An antibody Fv against human APOBEC-2

The target was the deaminase domain of the human C-to-U editing enzyme APOBEC-2: GRNKTFLCYVVEAQGKGGQVQASRGYLEDEHAAAHAEEAFFNTILPAFDPALRYNVTWYVSSSPCAACADRIIKTLSKTKNLRLLILVGRLFMWEEPEIQAALKKL

The starting Fv, with each chain numbered sequentially, was: VH: QVQLVQSGAEVKKPGASVKVSCKGSGYNLARQPTHWVRQAPGQRLEWIGEIIAIFGLTYYNQKFKGRVTLTVDISASTAYMELSSLRSEDTAVYYCARLRQDENGVLFLDVWGQGTLVTVSS VL: DVVMTQSPLSLPVTPGEPASISCRSSQSVLSFLGKNQLNWYLQKPGQSPQLLIYGASNRFSGVPDRFSGSGSGTDFTLKISRVEAEDVGVYYCMQFSVTSTTFGQGTKVEIK

The two are predicted to dock like this:
């Protein structure tokens, strides 16, 4: 079937006085709907407080597909209080120039 | 059908090391975190650490800093916990458990091994 | 670390009567999604812990409806509406954080 992407995330929120909150969780590709990357943006990101700054680290089992990479770029351009670090297992981030450029904007 | 089966009881002297195995079946041990928890006689459950094998990520209770190592042999579907420089206070039943997450991001340990008694005595 | 404090630590009960166990955390256990990262486990005599309640209030598959959990943030309660003989054991609350996972002291429920 589809390539089942596993994503482990760590979210660190910072306010004026330093770190306010840290949280972690896991996502997999959901049945028939969204890749794990999109699931993060659909379900977790909306809970972010605009007054805080967020450092997010993703550990992913597969490189983002081109569509997910486009969503990452769009989301980062709209979400100024978010820094995103994406770590792909042992694999290099080499699939598409657009993906590589998006990850470097962090 | 999901099971975690641990190695048998061990008796060790102070200063030695112990390595407890935890064989998982019915699921992909590489992708679901394995937690380790211990319970000294008459005491509460105490978290030791967690490993996410596919990423090589480990998180340890700082109490055990430098003495505990968690590993996974993915091909054998077996997690290991090694505790070194043993002391009498390390006498406990050691458990492995599988972490799950629901659709709302709630984390829980749904399957536990049967426990491995490690006794440290002079 | 997040400290989890249970009360009472010992709870003798008569079969058929209710039981209530309190758990308090030193810090909020709410996630970004407004979900409590708080679980309840039962360890029956001679057995491994077994999951009862996850997310403060969700019964795990196969857990009888006489068990219920409530609370949010820092204060949580596990209730058993009618205690049965098979419910004896030690009940633990547990929380997850990024750096640690911690358990309460345990509440020993036994038939008096």
């Amino acid at each position: 079937g589809r390539n089942k992407t596993f994503l482990c995330y760590v979210v660190e929120a910072q306010g004026k006085g330093g770190q306010v909150q840290a949280s972690r969780g896991y996502l997999e590709d959901e049945h028939a709907a969204a890749h794990a990357e999109e699931a993060f943006f659909n379900t977790i990101l909306p809970a972010f407080d605009p007054a805080l700054r967020y450092n997010v680290t993703w550990y992913v089992s597969s490189s983002p597909c081109a569509a997910c990479a486009d969503r990452i770029i769009k989301t980062l351009s709209k979400t100024k209080n978010l820094r995103l670090l994406i770590l792909v297992g042992r694999l290099f981030m080499w699939e598409e120039p657009e993906i590589q450029a998006a990850l470097k904007k962090l | 059908q999901v099971q975690l089966v641990q190695s048998g009881a061990e008796v060790k002297k102070p200063g030695a090391s112990v390595k407890v195995s935890c064989k998982g079946s019915g699921y992909n041990l590489a992708r679901q975190p394995t937690h380790w928890v211990r319970q000294a006689p008459g005491q509460r459950l105490e978290w030791i650490g967690e490993i996410i094998a596919i990423f090589g990520l480990t998180y340890y209770n700082q109490k055990f800093k430098g003495r505990v190592t968690l590993t996974v042999d993915i091909s054998a579907s077996t997690a290991y916990m090694e505790l070194s420089s043993l002391r009498s206070e390390d006498t406990a039943v050691y458990y492995c458990a599988r972490l799950r997450q629901d659709e709302n991001g709630v984390l829980f340990l749904d399957v536990w091994g049967q426990g491995t008694l490690v006794t440290v005595s002079s | 670390d997040v400290v989890m404090t249970q009360s009472p630590l010992s709870l003798p009960v008569t079969p058929g009567e209710p039981a209530s166990i309190s758990c308090r955390s030193s810090q909020s256990v709410l996630s970004f999604l407004g979900k409590n990262q708080l679980n309840w486990y039962l360890q029956k005599p001679g057995q491994s812990p077994q999951l009862l309640i996850y997310g403060a209030s969700n019964r795990f598959s196969g857990v009888p409806d006489r068990f219920s959990g409530s609370g949010s943030g820092t204060d949580f309660t596990l209730k058993i509406s009618r205690v049965e003989a098979e419910d004896v054991g030690v009940y633990y609350c547990m929380q997850f954080s990024v750096t640690s996972t911690t358990f309460g002291q345990g509440t020993k429920v036994e038939i008096k």

All structures and binding outcomes described here were predicted by computation, and none was measured.

1. The first mutant, VH I52N, replaced an isoleucine that grazed target Phe6, Cys8 and Tyr26. It ranked level with the starting design, which remained the reference. The asparagine could not be placed reliably, but there had been little contact to lose.

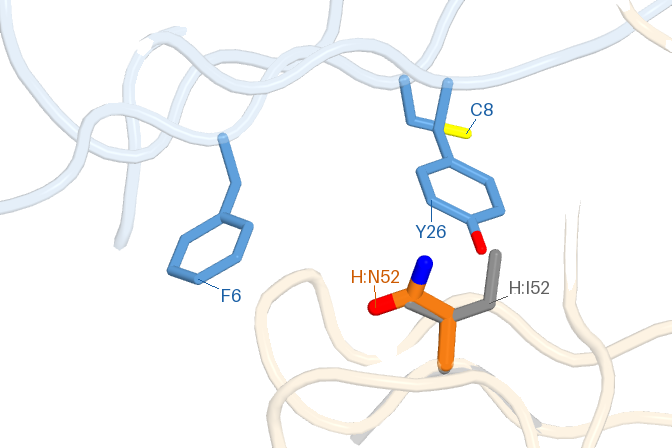
VH I52N near target Phe6, Cys8 and Tyr26, with the old side chain gray, the new one orange and target residues blue. Dashes in these pictures mark polar contacts in a single prediction; the description keeps to bonds found in a majority of the models.

2. VH L107F and VL V98A changed a leucine lying against target Tyr26 and a valine against target Val10, Ala22 and Ser23. Predicted binding was essentially unchanged, and neither substitution was kept. The new side chains were too uncertainly positioned to interpret.

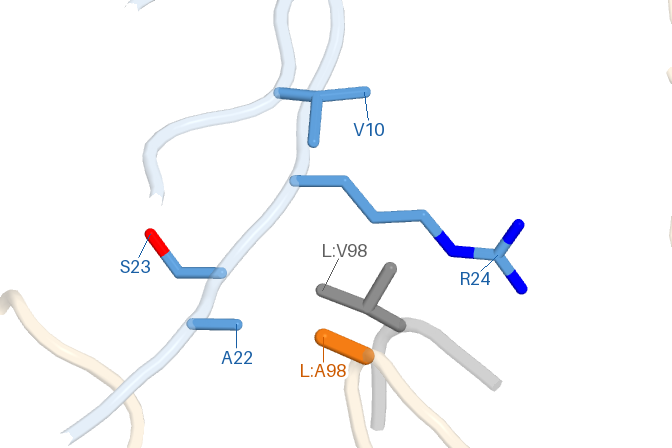
VL V98A beside target Val10, Ala22, Ser23 and Arg24.

3. VL L33W/V98S altered the same valine and a leucine resting on target Ile44. The pair was predicted to weaken binding and was dropped. Neither new residue had a dependable position, so tryptophan's bulk and serine's polarity both remained possible causes.

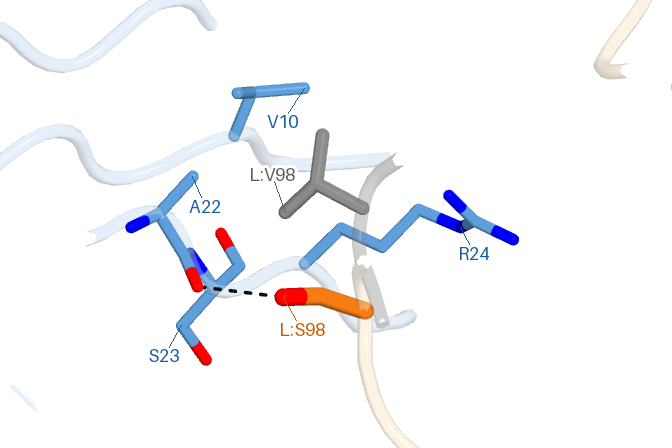
VL V98S beside target Val10, Ala22, Ser23 and Arg24.

4. VH I54R/N104L replaced an isoleucine touching target Phe6 and an asparagine with no lasting contact. This mutant ranked worse, and the reference stood. Its geometry was unresolved. A charge beside the nonpolar ring may have been costly, although the two substitutions were not separated.

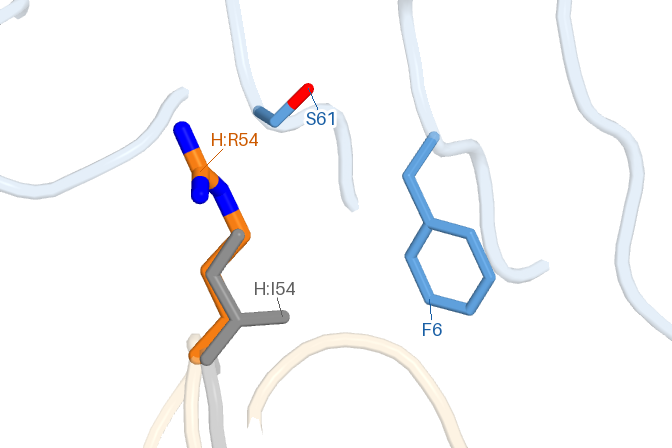
VH I54R near target Phe6 and Ser61.

5. VH P33S/H35D exchanged a proline lying on target Tyr26 and a histidine brushing target Arg24. The ranking hardly moved, and both were set aside. VH Ser33 lost the contact, and VH Asp35 formed no salt bridge. New packing elsewhere, including VH Ile52 on target Cys8, may have compensated.

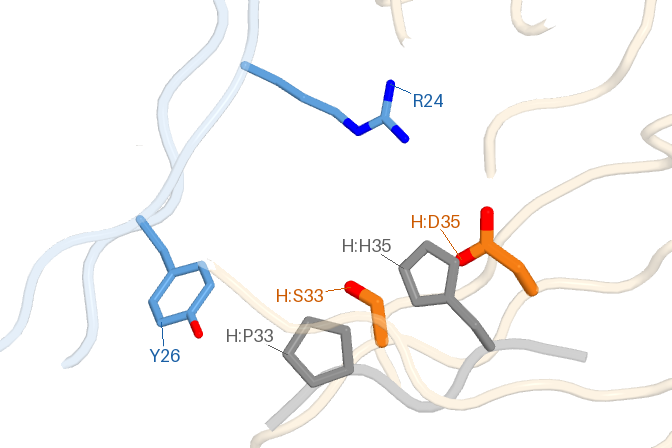
VH P33S/H35D with target Arg24 and Tyr26.

6. VL F32I/V98A shrank a phenylalanine lying among target Val11, Ser23, Ile44 and Phe48, and the valine beside target Val10, Ala22 and Ser23. The mutant was predicted to improve binding and became the reference. VL Ile32 retained target Val11 and Phe48, while VL Ala98 retained Ala22 and Ser23. Their backbones gained hydrogen bonds to target Ser23 and Arg24, respectively, as VL Ser97 lost its bond to that arginine. Smaller side chains perhaps let the loops settle against the target strand.

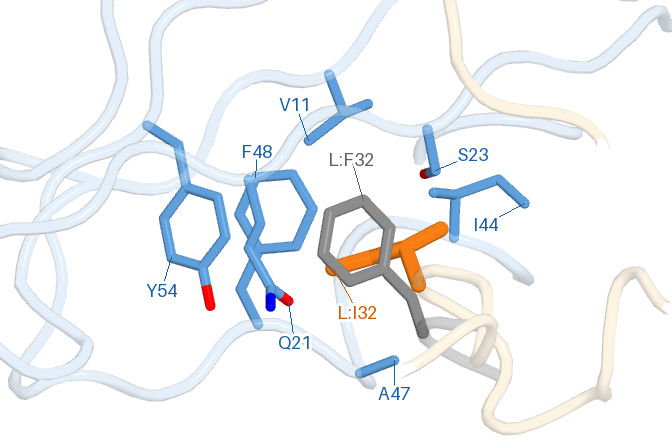
VL F32I among target Val11, Ser23, Ile44 and Phe48.

7. VH N104L and VL S31N replaced an asparagine without a steady partner and a serine that only skimmed target Ser23. Ranking slightly better, the pair was carried forward. VH Leu104 found no partner either, but the backbone of VL Asn31 hydrogen-bonded to target Gln21, a possible source of the small gain.

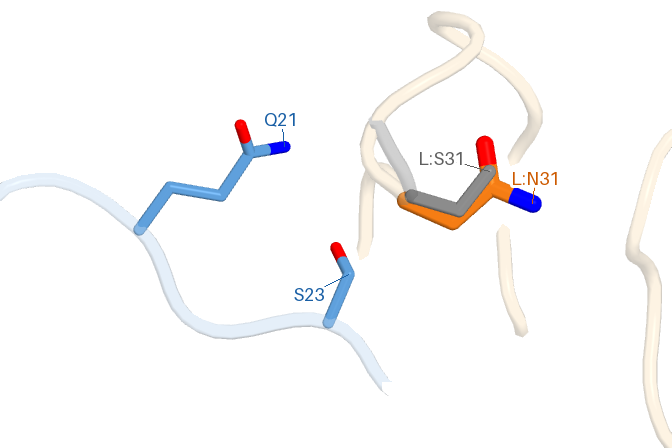
VL S31N beside target Gln21 and Ser23.

8. VH N28T/I54L changed a noncontacting asparagine and the isoleucine on target Phe6. No real change in binding was predicted, so the reference stayed. VH Leu54 kept target Phe6 and also reached Leu91, but the added packing brought no evident benefit.

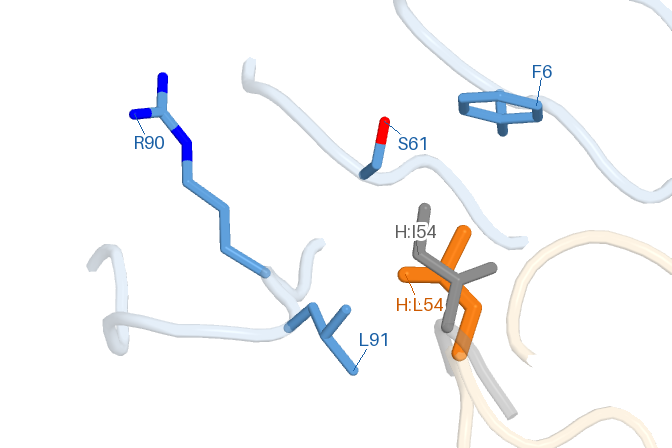
VH I54L near target Phe6, Ser61, Arg90 and Leu91.

9. VH T58I and VL S97L replaced a threonine with no steady contact and a serine at the fringe of target Arg24. The mutant ranked about the same and was not retained. VH Ile58 remained unengaged and VL Leu97 only grazed target Ala22 and Arg24, so probably little new nonpolar surface was buried.

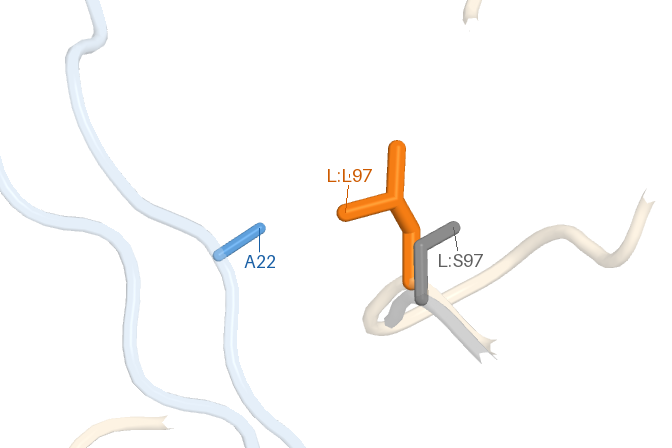
VL S97L beside target Ala22.

10. VH G105H/L107F enlarged two CDR-H3 residues, a glycine without stable contacts and the leucine on target Tyr26. Together they were predicted to strengthen binding, and both entered the reference. VH His105 hydrogen-bonded to target Tyr9 and lay against it and Leu27, while VH Phe107 spread across target Arg24, Gly25 and Tyr26. The rings plausibly covered strand surface beyond the reach of the smaller residues, though their separate contributions were unknown.

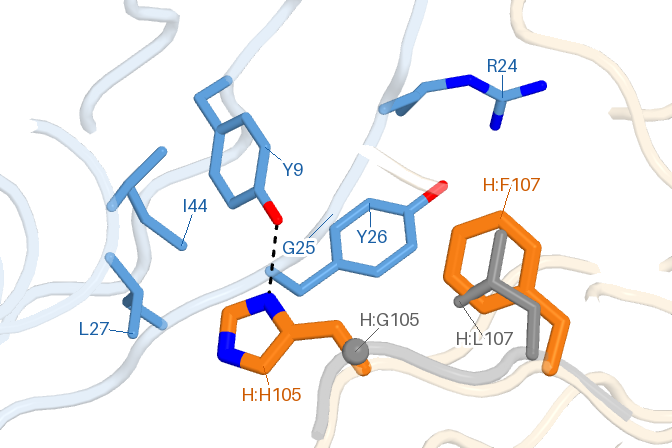
VH G105H/L107F with target Tyr9, Arg24, Gly25, Tyr26 and Leu27.

11. VL I32L substituted an isomer for the isoleucine that contacted target Ser23, Ile44 and Phe48. It ranked far worse and was rejected. The leucine lay against target Val11, Gln21 and Ser23, giving up Ile44, Phe48 and the backbone hydrogen bond to Ser23. Some VH contacts with target Arg24 and Tyr26 also disappeared. Moving the branch point away from the backbone apparently spoiled a close fit and shifted the wider interface.

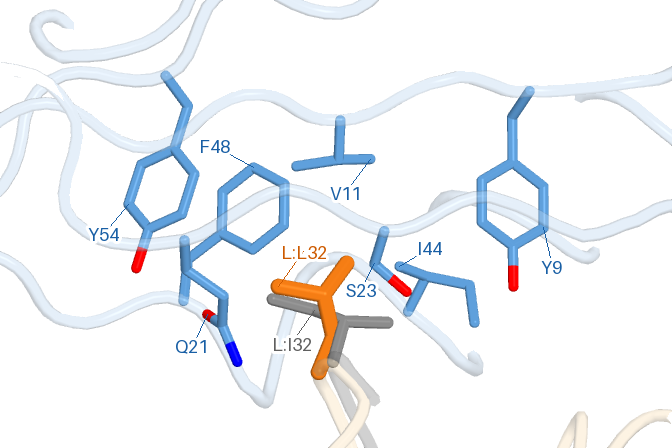
VL I32L among target Val11, Gln21, Ser23, Ile44 and Phe48.

12. VH R31W/H105N replaced the histidine on target Tyr9 and Leu27, and an arginine that formed a salt bridge with target Glu28, touched Phe6 and hydrogen-bonded to the Lys4 backbone. The pair was predicted to impair binding severely and was discarded. VH Trp31 kept only target Phe6. VH Asn105 hydrogen-bonded to target Tyr9 and the Tyr26 backbone but lacked the histidine's packing. Loss of the charge pair, the ring packing or both could have been responsible.

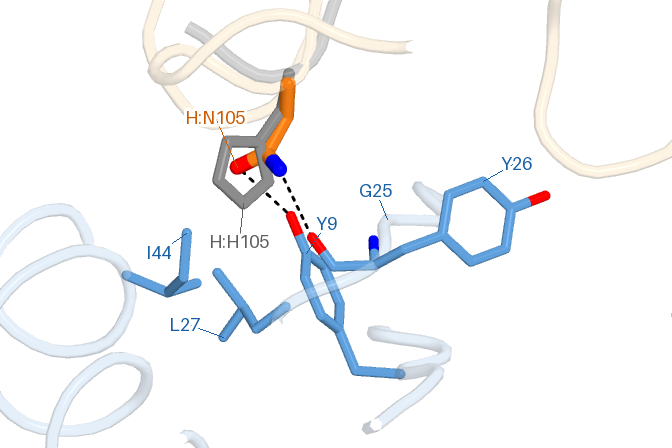
VH H105N near target Tyr9, Tyr26 and Leu27.

13. VH R100L removed an arginine that had no persistent contact with the target. The mutant ranked slightly better and became the reference. The leucine made no steady contact either, but VH Phe55 reached target Leu7 and the VL Leu30 backbone hydrogen-bonded to target Gln21. The effect was presumably indirect, through loop shape or charge.

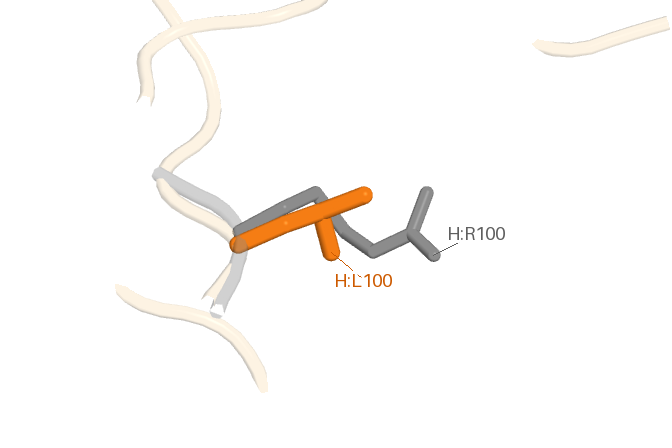
VH R100L, with no target residue close enough to be drawn.

14. VH Q32Y/T58I changed two residues that lacked steady target partners. Predicted binding stayed much the same, as did the lack of contact at both positions, which probably explained the indifference. The reference was kept.

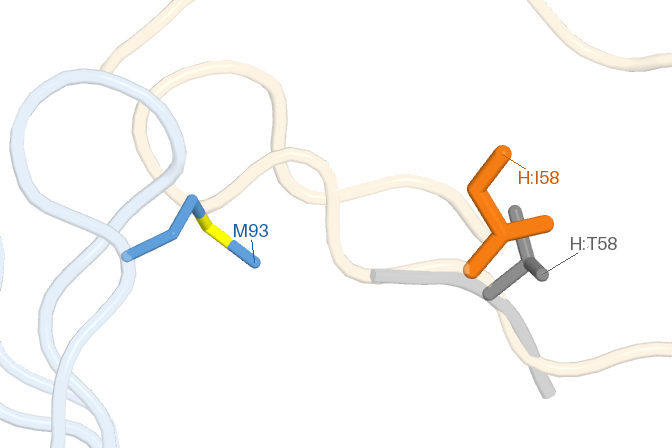
VH T58I near target Met93.

15. VH I54L/T58I altered the isoleucine on target Phe6 and Ser61 along with the noncontacting threonine. The combination ranked alongside the reference and was not adopted. VH Leu54 touched target Phe6 and Leu91, and VH Ile58 reached target Trp94 and Gln100. VH Phe55 meanwhile lost target Val60 and Ser61, so gains and losses may have cancelled.

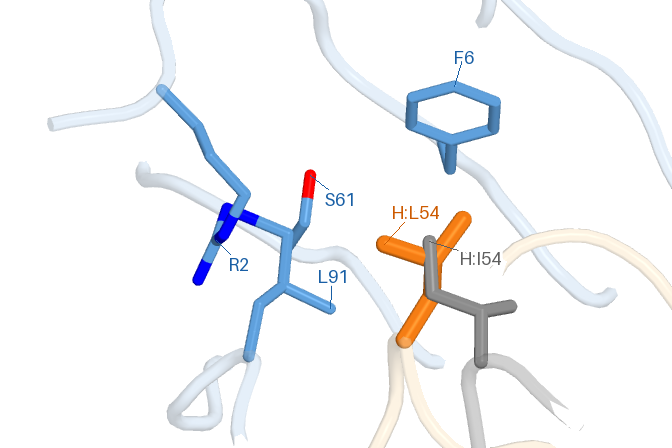
VH I54L near target Phe6, Ser61 and Leu91.

16. VH L57I changed the branching of a leucine resting on target Tyr59. The predicted effect on binding was negligible, and the leucine stayed. Isoleucine met the same ring, suggesting that this contact accepted either aliphatic shape.

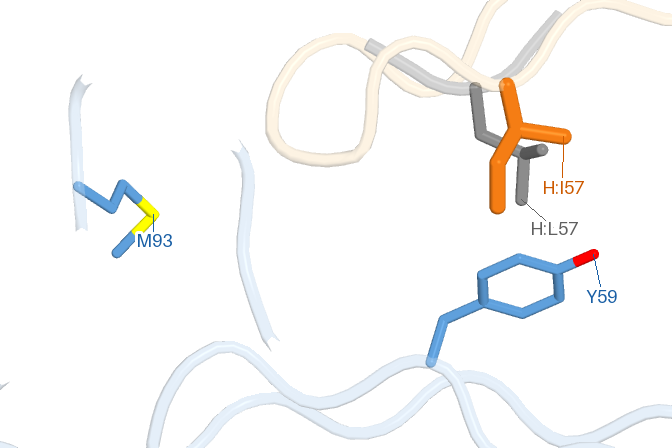
VH L57I with target Tyr59 and Met93.

17. VH L99M and VL I32V replaced a leucine on target Tyr26 and the isoleucine among target Tyr9, Val11, Ser23, Ile44 and Phe48. The mutant roughly matched the reference without displacing it. VH Met99 kept target Tyr26, and VL Val32 kept target Tyr9, Ile44, Phe48 and the backbone bond to Ser23. Valine, like isoleucine, branches at the β-carbon, which may explain why it was tolerated where leucine was not.

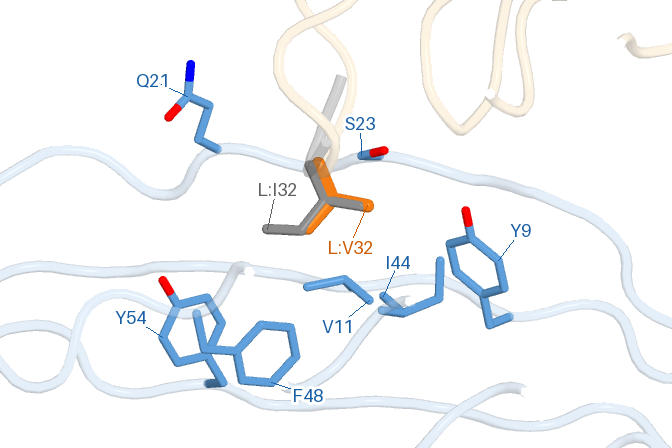
VL I32V among target Tyr9, Ser23, Ile44 and Phe48.

18. VH L104N and VL A98V restored two starting residues, replacing a noncontacting leucine and the alanine on target Ala22 and Ser23. The ranking was little altered, and the reference held. VL Val98 regained target Val10, while VH Asn104 stayed unengaged. This hinted that the gains in mutants 6 and 7 owed more to VL F32I and S31N, although neither was tested alone.

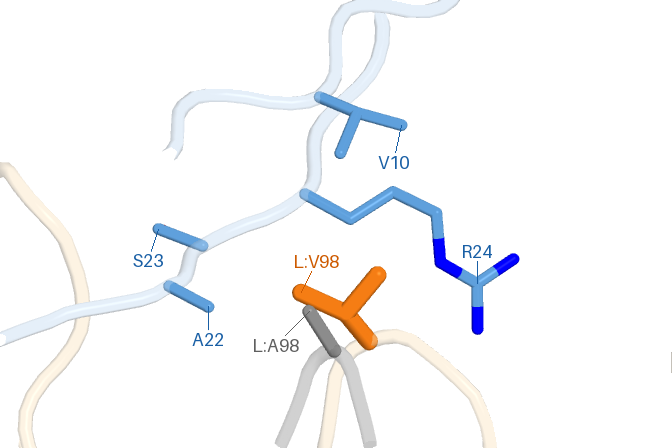
VL A98V beside target Val10, Ala22, Ser23 and Arg24.

19. VH P33L/F55T exchanged the proline on target Tyr26 and a phenylalanine spanning target Phe6 to Cys8 and Tyr59 to Ser61. Binding was predicted to remain about the same, and the pair was not kept. VH Thr55 touched only target Ser61 and Phe92. However, VH Leu33 covered target Phe6 and Tyr26, and VH Ile52 gained target Phe6 and Cys8, perhaps making up for the missing ring.

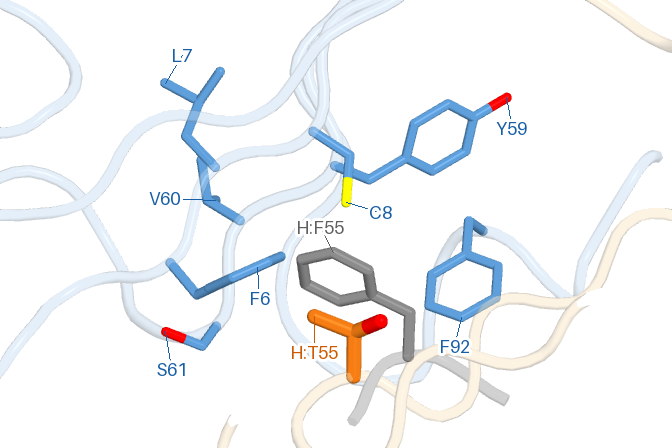
VH F55T with target Phe6, Cys8, Tyr59, Ser61 and Phe92.

The best design was mutant 13, which carried VH R100L/N104L/G105H/L107F and VL S31N/F32I/V98A. It ranked far better than the starting Fv, and its interface was predicted with moderate confidence.

Its sequence was: VH: QVQLVQSGAEVKKPGASVKVSCKGSGYNLARQPTHWVRQAPGQRLEWIGEIIAIFGLTYYNQKFKGRVTLTVDISASTAYMELSSLRSEDTAVYYCARLLQDELHVFFLDVWGQGTLVTVSS VL: DVVMTQSPLSLPVTPGEPASISCRSSQSVLNILGKNQLNWYLQKPGQSPQLLIYGASNRFSGVPDRFSGSGSGTDFTLKISRVEAEDVGVYYCMQFSATSTTFGQGTKVEIK

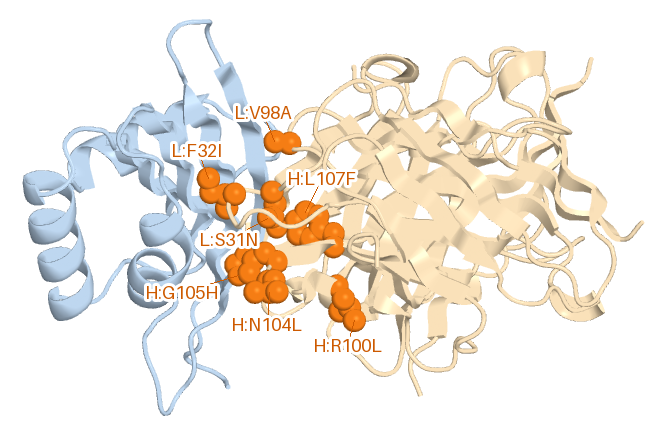
The final complex, with the target pale blue, the binder pale orange and side chains that differ from the start as orange spheres.

Overall, the predictions favored a binder that followed the target strand from Gln21 to Glu28 and covered the nonpolar surface beside it. They preferred a compact, β-branched aliphatic residue at VL 32, lying against target Ile44 and Phe48 with its backbone bonded to Ser23. In CDR-H3 they favored a pair of rings, VH His105 on target Tyr9 and Leu27 and VH Phe107 across target Arg24 to Tyr26. Charge complementarity came from VH Arg31 with target Glu28 and from VH Glu50, which was never varied, with target Arg24.

Similar nonpolar side chains were interchangeable at VH 54, 57 and 99 and at VL 98, and extra contacts around target Leu91 brought no predicted advantage. The clearest thing to avoid was leucine at VL 32. The predictions also disfavored VH R31W/H105N strongly, and VH I54R/N104L and VL L33W/V98S less so, each judged only as a pair.